# Editing a nanobody against a bacterial acylphosphatase

The target is a bacterial acylphosphatase, and the binder is a 118-residue nanobody.

Target sequence: MIAKKIRVFGRVQGIFFRHSSKIKANELGIRGYAQNREDGSVEIFVQGEDEAIENFVAWARKGPDSAEVKDIKIETIESEKKFNDFYIL

Starting nanobody: QVQLQESGGGLVQAGGSLRLSCAASGTISSIQTTGWYRQAPGKERELVAGISSGGRPFYADSVKSRFTISRDNAKNTVYLQMNSLKPEDTAVYYCAAELYYGSPEDYWGQGTQVTVSS

This is the structural model for those sequences.
């Protein structure tokens, strides 16, 4: 199972980025979480099929209409715990 | 431990107006943003508008200039004023709260139907 940890920077907190991420993840069959970080970024962990993850990342580069994503950092992670849902943390 | 209750939906002709209300109760201080999603038949929920605890509003492109979101801090209530309604605005509208630091549960209202007839 392949997973990615994504960090989005910019105007990304307080505009429903985490909620929109859950909706998109459910649409794509992806599990994981989305979490506000103290530096103002949103951390997103996604696990699922390769194509679904690529589609999620493409969406996350922009986020919801209200977001201004200025930077995105992506790390591929191996040997992850399997999530049974997509959580907002 | 946040509860949301929507009201104000209904049937209206195209060009008309409706005002939705979302009353919040429980741990109000934990709410970062309150807003509205909508879901038309056969579609996923989409973000409509939101307003931060500090009063900063934001809108989906499809509703800018037609919808206005506001809040009444004394009543812990967020309002969505919907003007110039179109048939494509027909959906169930859900109030949502996003916390500063989330819990494992989503905070959604039960939804209110808005139907715009041509």
């Amino acid at each position: 199972m392949i997973a990615k940890k994504i960090r989005v920077f910019g105007r990304v907190q307080g505009i429903f980025f985490r909620h929109s991420s859950k909706i998109k993840a459910n649409e794509l069959g992806i599990r994981g979480y989305a979490q506000n970080r103290e530096d103002g970024s949103v951390e997103i962990f996604v696990q699922g099929e390769d194509e679904a993850i690529e589609n999620f990342v493409a969406w996350a580069r922009k986020g919801p209409d209200s977001a201004e994503v200025k930077d995105i950092k992506i790390e591929t992670i191996e040997s992850e715990k399997k999530f049974n849902d997509f959580y907002i943390l | 431990q946040v509860q949301l209750q929507e009201s104000g939906g209904g049937l209206v002709q195209a060009g008309g107006s409706l005002r939705l209300s979302c009353a919040a109760s429980g741990t109000i201080s934990s709410i970062q943003t309150t807003g509205w999603y909508r879901q038309a038949p056969g579609k996923e929920r989409e973000l409509v508008a939101g307003i931060s605890s500090g009063g900063r509003p934001f809108y989906a492109d499809s509703v800018k200039s037609r919808f206005t979101i506001s809040r009444d801090n004394a009543k812990n209530t967020v309002y969505l004023q919907m003007n110039s309604l179109k048939p494509e605005d027909t959906a169930v509208y859900y109030c949502a709260a996003e916390l500063y630091y989330g819990s494992p549960e989503d905070y959604w209202g039960q939804g209110t139907q808005v139907t715009v007839s041509s």

Positions run sequentially along each chain, not by an antibody numbering scheme. All structures and binding outcomes here are computed rather than measured.

The starting design sits on the target's G14–F16 loop and the helix that follows. Binder residues T33, Y37, L47, F58 and A96 gather around target F16. In CDR3, E98 forms a salt bridge with target R18, and D106 forms one with target K22. Each candidate is built from and compared with the parent, the best design so far.

## Y to D at position 107

Binder Y107, in CDR3, has no lasting contact with the target. After the edit to D, predicted binding is improved.

D107 forms a salt bridge with target K22, while hydrogen bonds around binder E98 rearrange. Placing a negative charge beside that lysine probably explains the gain. This candidate becomes the parent.

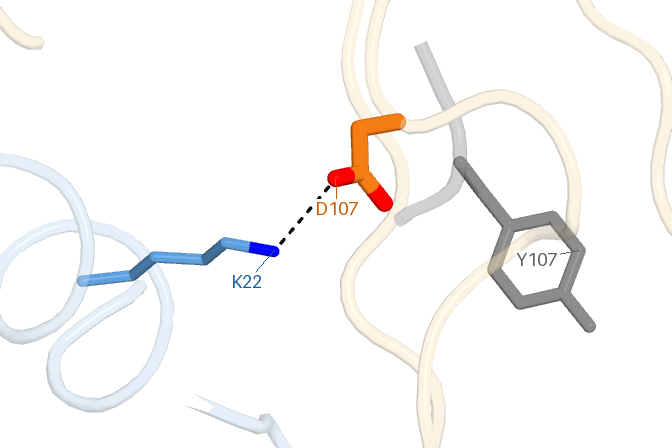
Y to D at position 107 beside target K22, with the old side chain gray, the new one orange and target residues blue. Here and below, any dashes link polar atoms that lie close in one sampled model; the text follows the consensus of the predictions, so the two can differ.

## R to T at position 56, G to Y at position 102

Binder R56, in CDR2, lies near the similarly charged target R11. G102, in CDR3, shares a backbone hydrogen bond with target L89. The predicted outcome is a decline in binding.

T56 makes no regular contact, and Y102 rests against L89 without the hydrogen bond. A bulky ring may suit this loop less well than glycine, though either edit could be responsible.

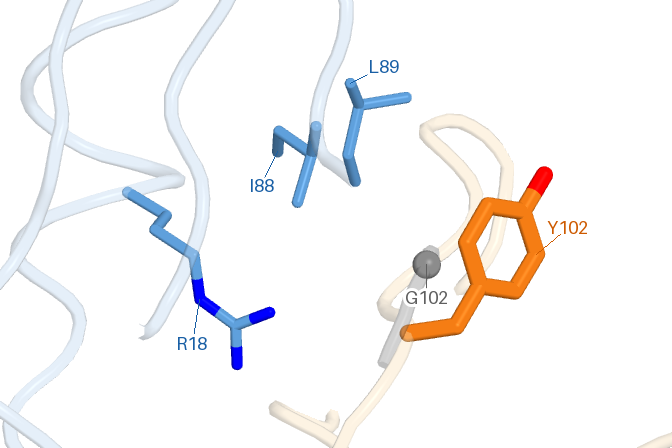
G to Y at position 102, with target R18, I88 and L89.

## G to Q at position 35, Y to S at position 101

Binder G35, in CDR1, grazes target F16, and Y101, in CDR3, brushes target R18 and L89. In the prediction, this candidate falls far short of the parent.

No reliable pose emerges, so there are no new contacts to read. Glutamine may crowd the space around F16, but the edits are not separated.

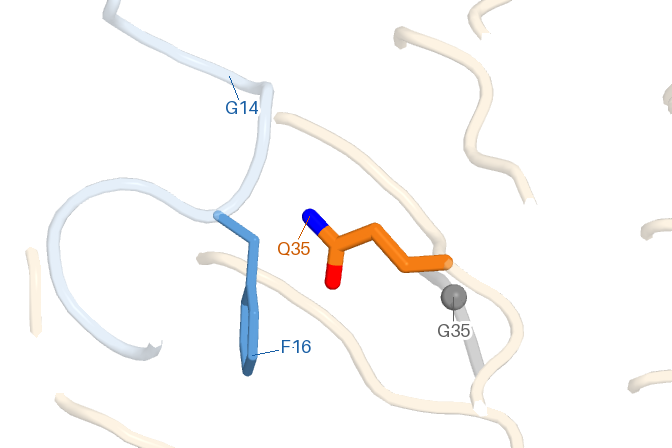
G to Q at position 35, with target G14 and F16.

## G to Y at position 35, G to T at position 102

These edits replace the binder glycines beside target F16 and L89. The variant is expected to lose a great deal of affinity.

The complex cannot be modelled with confidence. Glycine takes little room and permits unusual backbone angles, and either property could matter here.

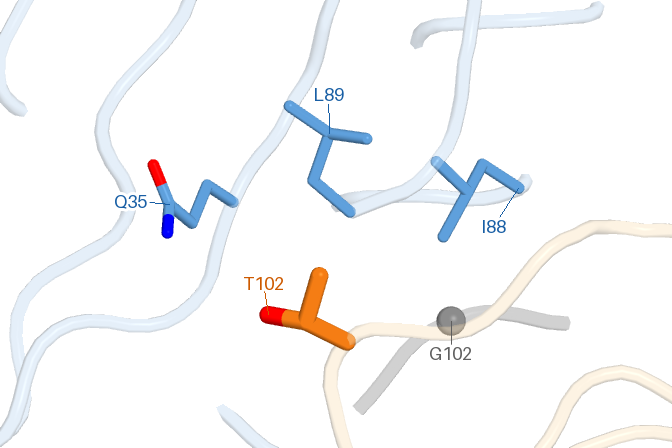
G to T at position 102, with target Q35, I88 and L89.

## E to D at position 98, Y to V at position 101

Binder E98 hydrogen-bonds to the target backbone from G14 to F16, pairs with R18 and contacts H19. Binder Y101 only skims target R18 and L89. The computed call is that binding is up.

D98 keeps the salt bridge and the bonds to the I15 and F16 backbone, while V101 remains a light contact. The shorter acid may fit this loop more snugly, although valine could contribute. Both edits pass into the new parent.

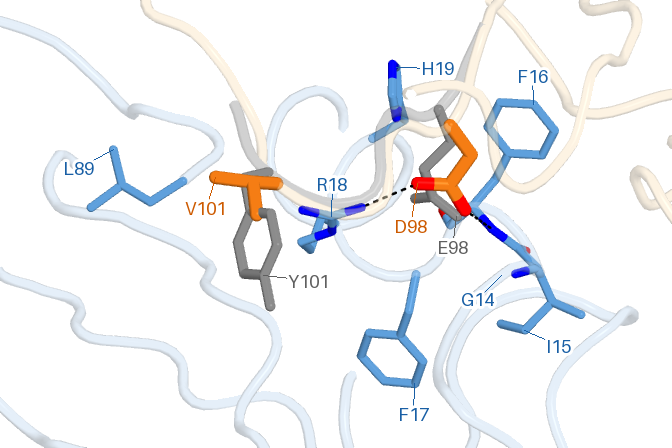
E to D at position 98 and Y to V at position 101, with target G14 through H19 and L89.

## R to Y at position 56, E to I at position 105

Binder R56 sits near target R11, while E105, in CDR3, has no stable contact. With both edits, predicted binding is sharply reduced.

Y56 finds no partner, and I105 just reaches target H19. Binder G102 loses its bond to target L89, and W108 leaves target I23. These shifts do not clearly explain so large a drop.

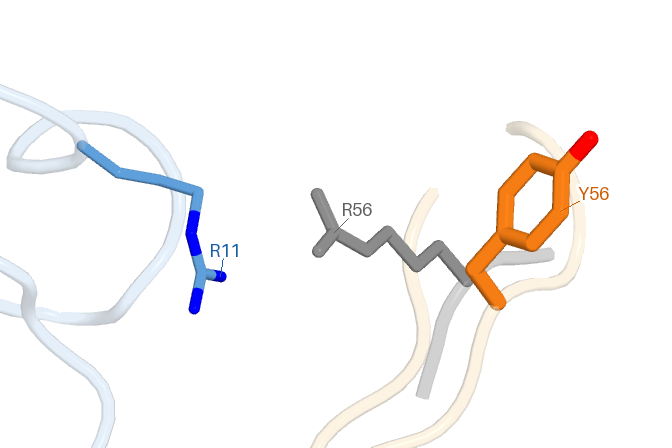
R to Y at position 56, with target R11.

## D to M at position 98, L to E at position 99

Binder D98 engages the target's loop backbone and R18, and the backbone of L99 also bonds to R18. The modelled result is a steep decline in binding.

There is no trustworthy pose. Methionine cannot reproduce the acid's polar contacts, and an acid one position along apparently does not compensate.

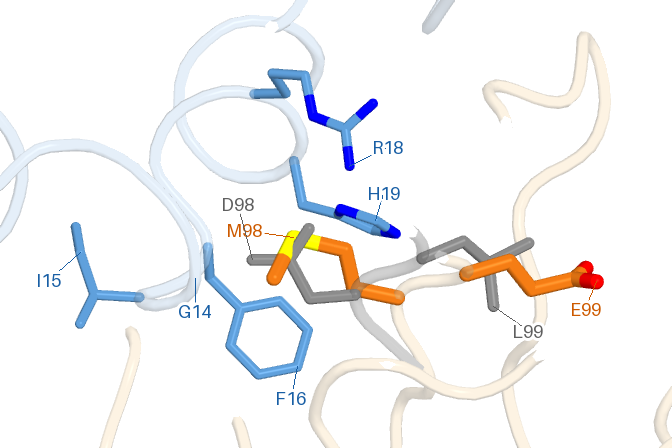
D to M at position 98 and L to E at position 99, with target G14, I15, F16, R18 and H19.

## T to I at position 34, Y to H at position 100

Binder T34, in CDR1, lightly touches target F16, and the backbone of Y100 bonds to target N36. The candidate is predicted to perform much like the parent.

I34 stays marginal, and H100 only brushes target R18 and N36, suggesting that the lost bond matters little. The parent is kept.

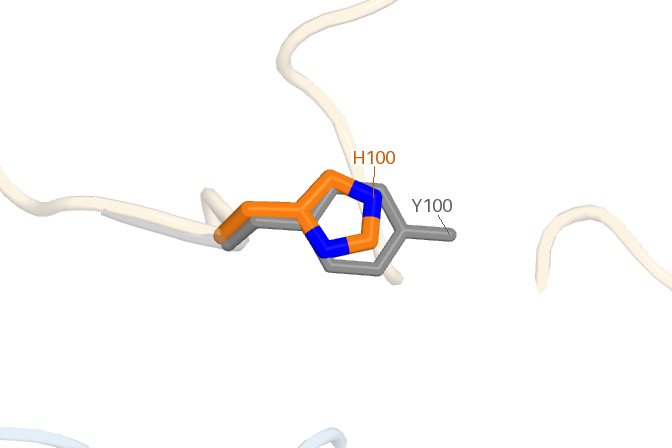
Y to H at position 100, with no target residue close enough to draw.

## S to Q at position 52, P to E at position 104

Neither binder S52, in CDR2, nor P104, in CDR3, contacts the target consistently. This variant is expected to keep roughly the parent's affinity.

Q52 bonds to the backbone of target G14, but binder D98 stops packing there, so the effects may cancel. E104 engages nothing, and neither edit is retained.

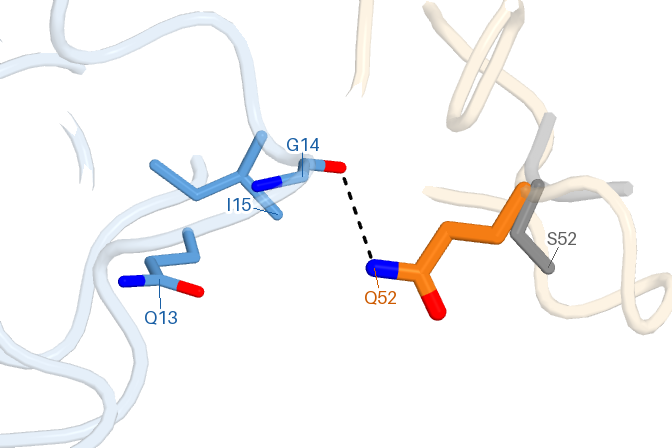
S to Q at position 52, with target Q13, G14 and I15.

## F to I at position 58, G to L at position 102

Binder F58, in CDR2, lies against target I15, F16 and S66, while G102 bonds to target L89. By the prediction, binding is far down.

I58 keeps I15 and S66 but misses F16. L102 trades the backbone bond for contact with I88 and L89. Losing the aromatic ring beside F16 is one plausible cost.

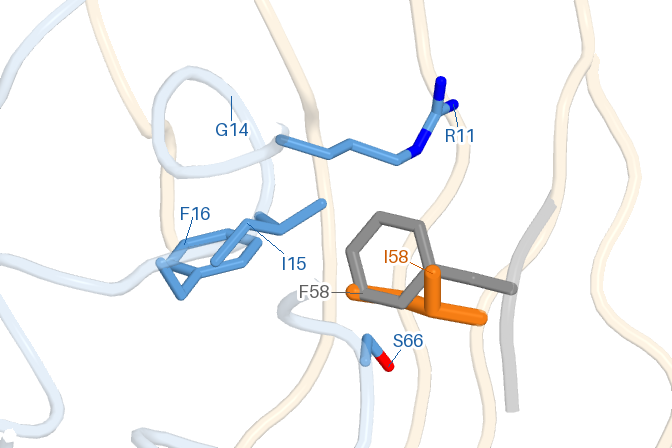
F to I at position 58, with target R11, G14, I15, F16 and S66.

## T to L at position 33, D to S at position 98

Binder T33, in CDR1, bonds to the backbone of target G14 and touches F16. D98 binds the same loop and target R18. Predicted binding after these edits is greatly reduced.

L33 packs against the loop without a hydrogen bond. S98 bonds to R18 but gives up the salt bridge and the bonds to the loop backbone. The loop probably needs polar partners that packing cannot replace.

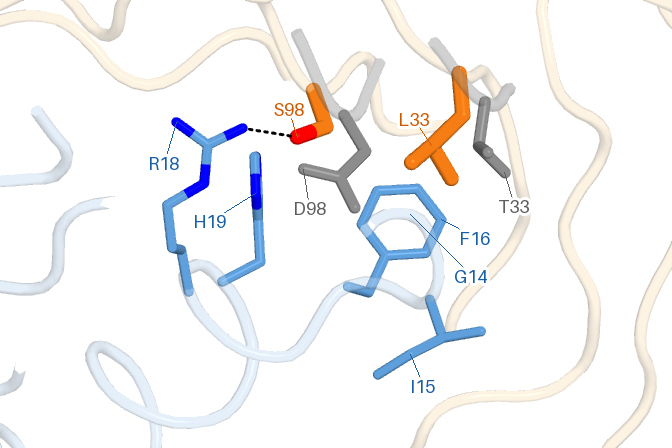
T to L at position 33 and D to S at position 98, with target G14, I15, F16, R18 and H19.

## R to Y at position 56, G to F at position 102

The edits remove the binder's charge near target R11 and its glycine beside target L89. The computed outcome is a decline in binding.

Y56 again has no partner. F102 lies against target I88 and L89, without the backbone bond. Added hydrophobic contact seems insufficient to offset what this pair disturbs.

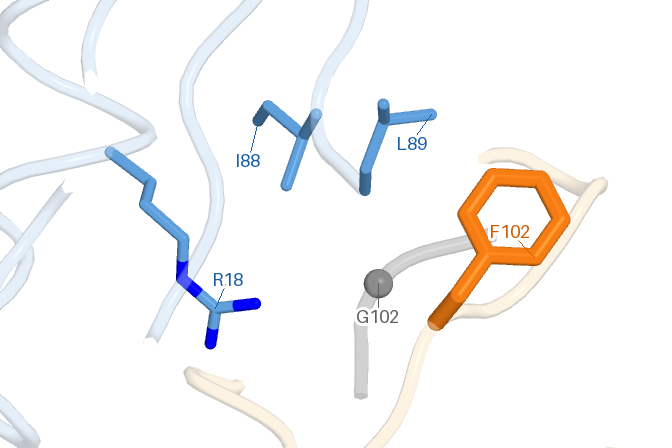
G to F at position 102, with target R18, I88 and L89.

## T to L at position 34, L to P at position 99

Binder T34 grazes target F16, and L99 bonds through its backbone to target R18. The candidate is predicted to underperform the parent.

L34 and P99 preserve those contacts, while binder W108 leaves target I23. The contacts give no clear explanation, though proline may constrain CDR3 unfavorably.

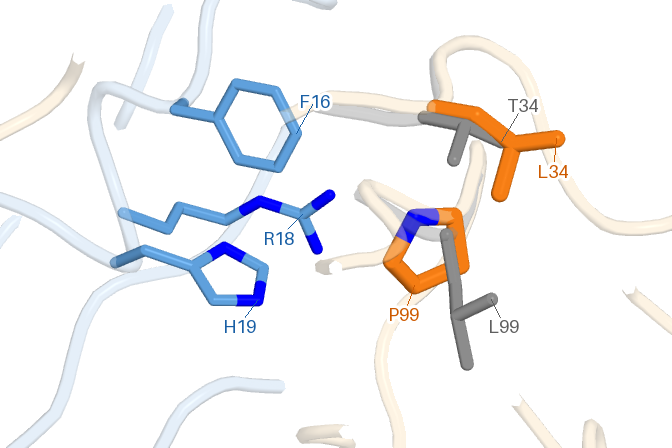
T to L at position 34 and L to P at position 99, with target F16, R18 and H19.

## S to Q at position 52

Binder S52, which has no regular target partner, is now edited alone. The variant is expected to have about the same affinity as the parent.

Q52 again bonds to the backbone of target G14 as binder D98 loses its packing there. An extra hydrogen bond need not bring a net gain, and the parent stays.

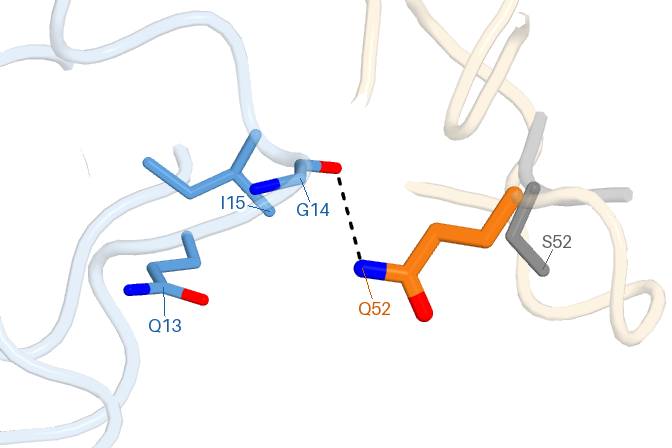
S to Q at position 52, with target Q13, G14 and I15.

## F to L at position 58, G to H at position 102

Binder F58 covers target I15, F16 and S66, and G102 meets the backbone of target L89. The modelled call is that binding is steeply down.

No dependable pose is found. Leucine, like isoleucine, may be a poor substitute for the ring, but both candidates also replace G102.

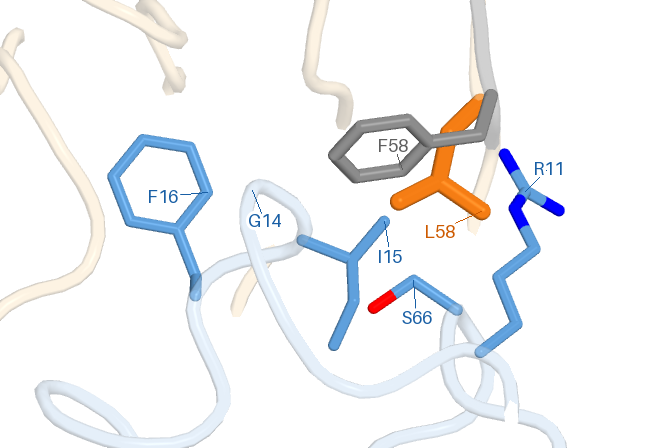
F to L at position 58, laid onto the parent's pose, with target R11, G14, I15, F16 and S66.

## G to K at position 35

Binder G35 makes only slight contact with target F16. After this single edit, predicted binding is severely reduced.

The pose becomes uncertain, and here one edit accounts for it. Together with the glutamine and tyrosine candidates, this suggests there is no room for a large side chain.

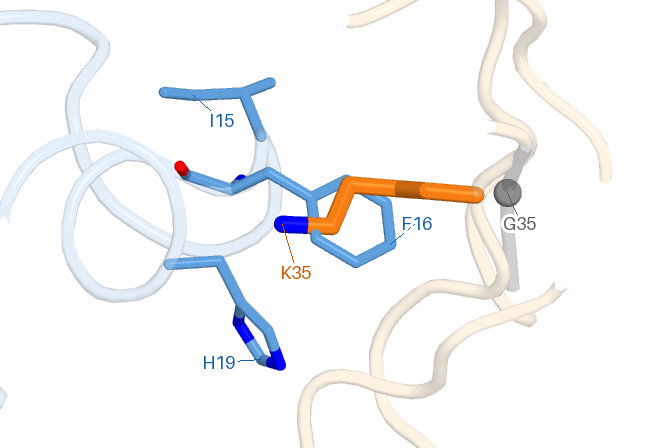
G to K at position 35, laid onto the parent's pose, with target I15, F16 and H19.

## L to G at position 99, E to I at position 105

Binder L99 bonds to target R18 through its backbone, and E105 has no lasting contact. The predicted outcome is an improvement in binding.

G99 keeps the R18 bond, and the backbone of I105 bonds to target H19. Binder D98 regains contact with H19, while G102 loses its bond to target L89. Glycine may let CDR3 settle differently, but neither edit earns sole credit, since I105 also appeared in a much poorer candidate. Both are carried forward.

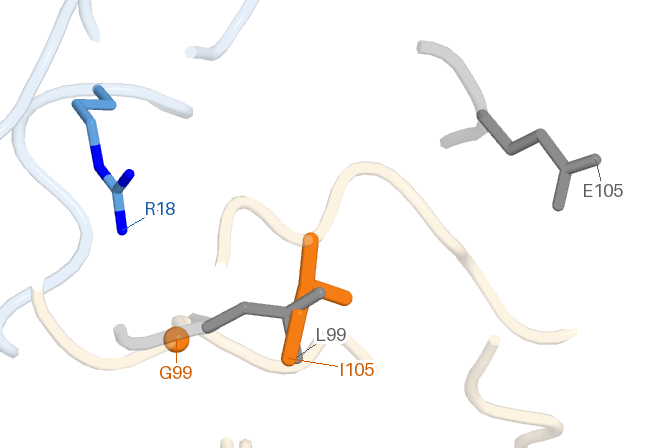
L to G at position 99 and E to I at position 105, with target R18.

## The resulting design

The best design overall is this last candidate: QVQLQESGGGLVQAGGSLRLSCAASGTISSIQTTGWYRQAPGKERELVAGISSGGRPFYADSVKSRFTISRDNAKNTVYLQMNSLKPEDTAVYYCAADGYVGSPIDDWGQGTQVTVSS

It carries D98, G99, V101, I105 and D107, all in CDR3. Its predicted binding is far better than the starting design's, and its interface is modelled with confidence. Binder V101 now rests against target N36, R37 and E38, and P104 against target I88 and L89. The salt bridge to target K22 comes from D106, with D107 no longer a regular partner.

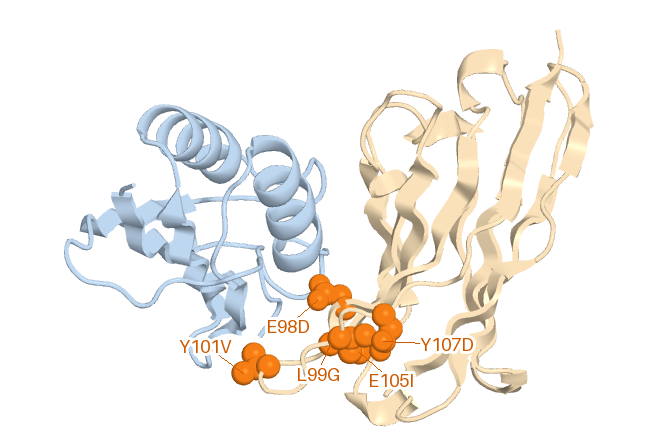
The final complex, with the target pale blue, the binder pale orange and side chains that differ from the start as orange spheres.

## What this target wants

The predictions favor a close hydrophobic fit around target F16, supplied by binder Y37, L47, A96 and an aromatic F58, with glycine leaving space at position 35. They also favor polar partners for the neighboring target backbone: T33, and a short acid at position 98 that also pairs with target R18. Acidic residues at binder positions 106 and 107 suit the area around target K22, while CDR3 backbone bonds engage target R18 and H19.

The predictions argue against large side chains at binder position 35 and against giving up the acid at 98. Candidates that replace F58, R56 or G102 also fare worse, although those edits always come in pairs. Glycine at 102 is the safer choice, even though its bond to target L89 appears dispensable.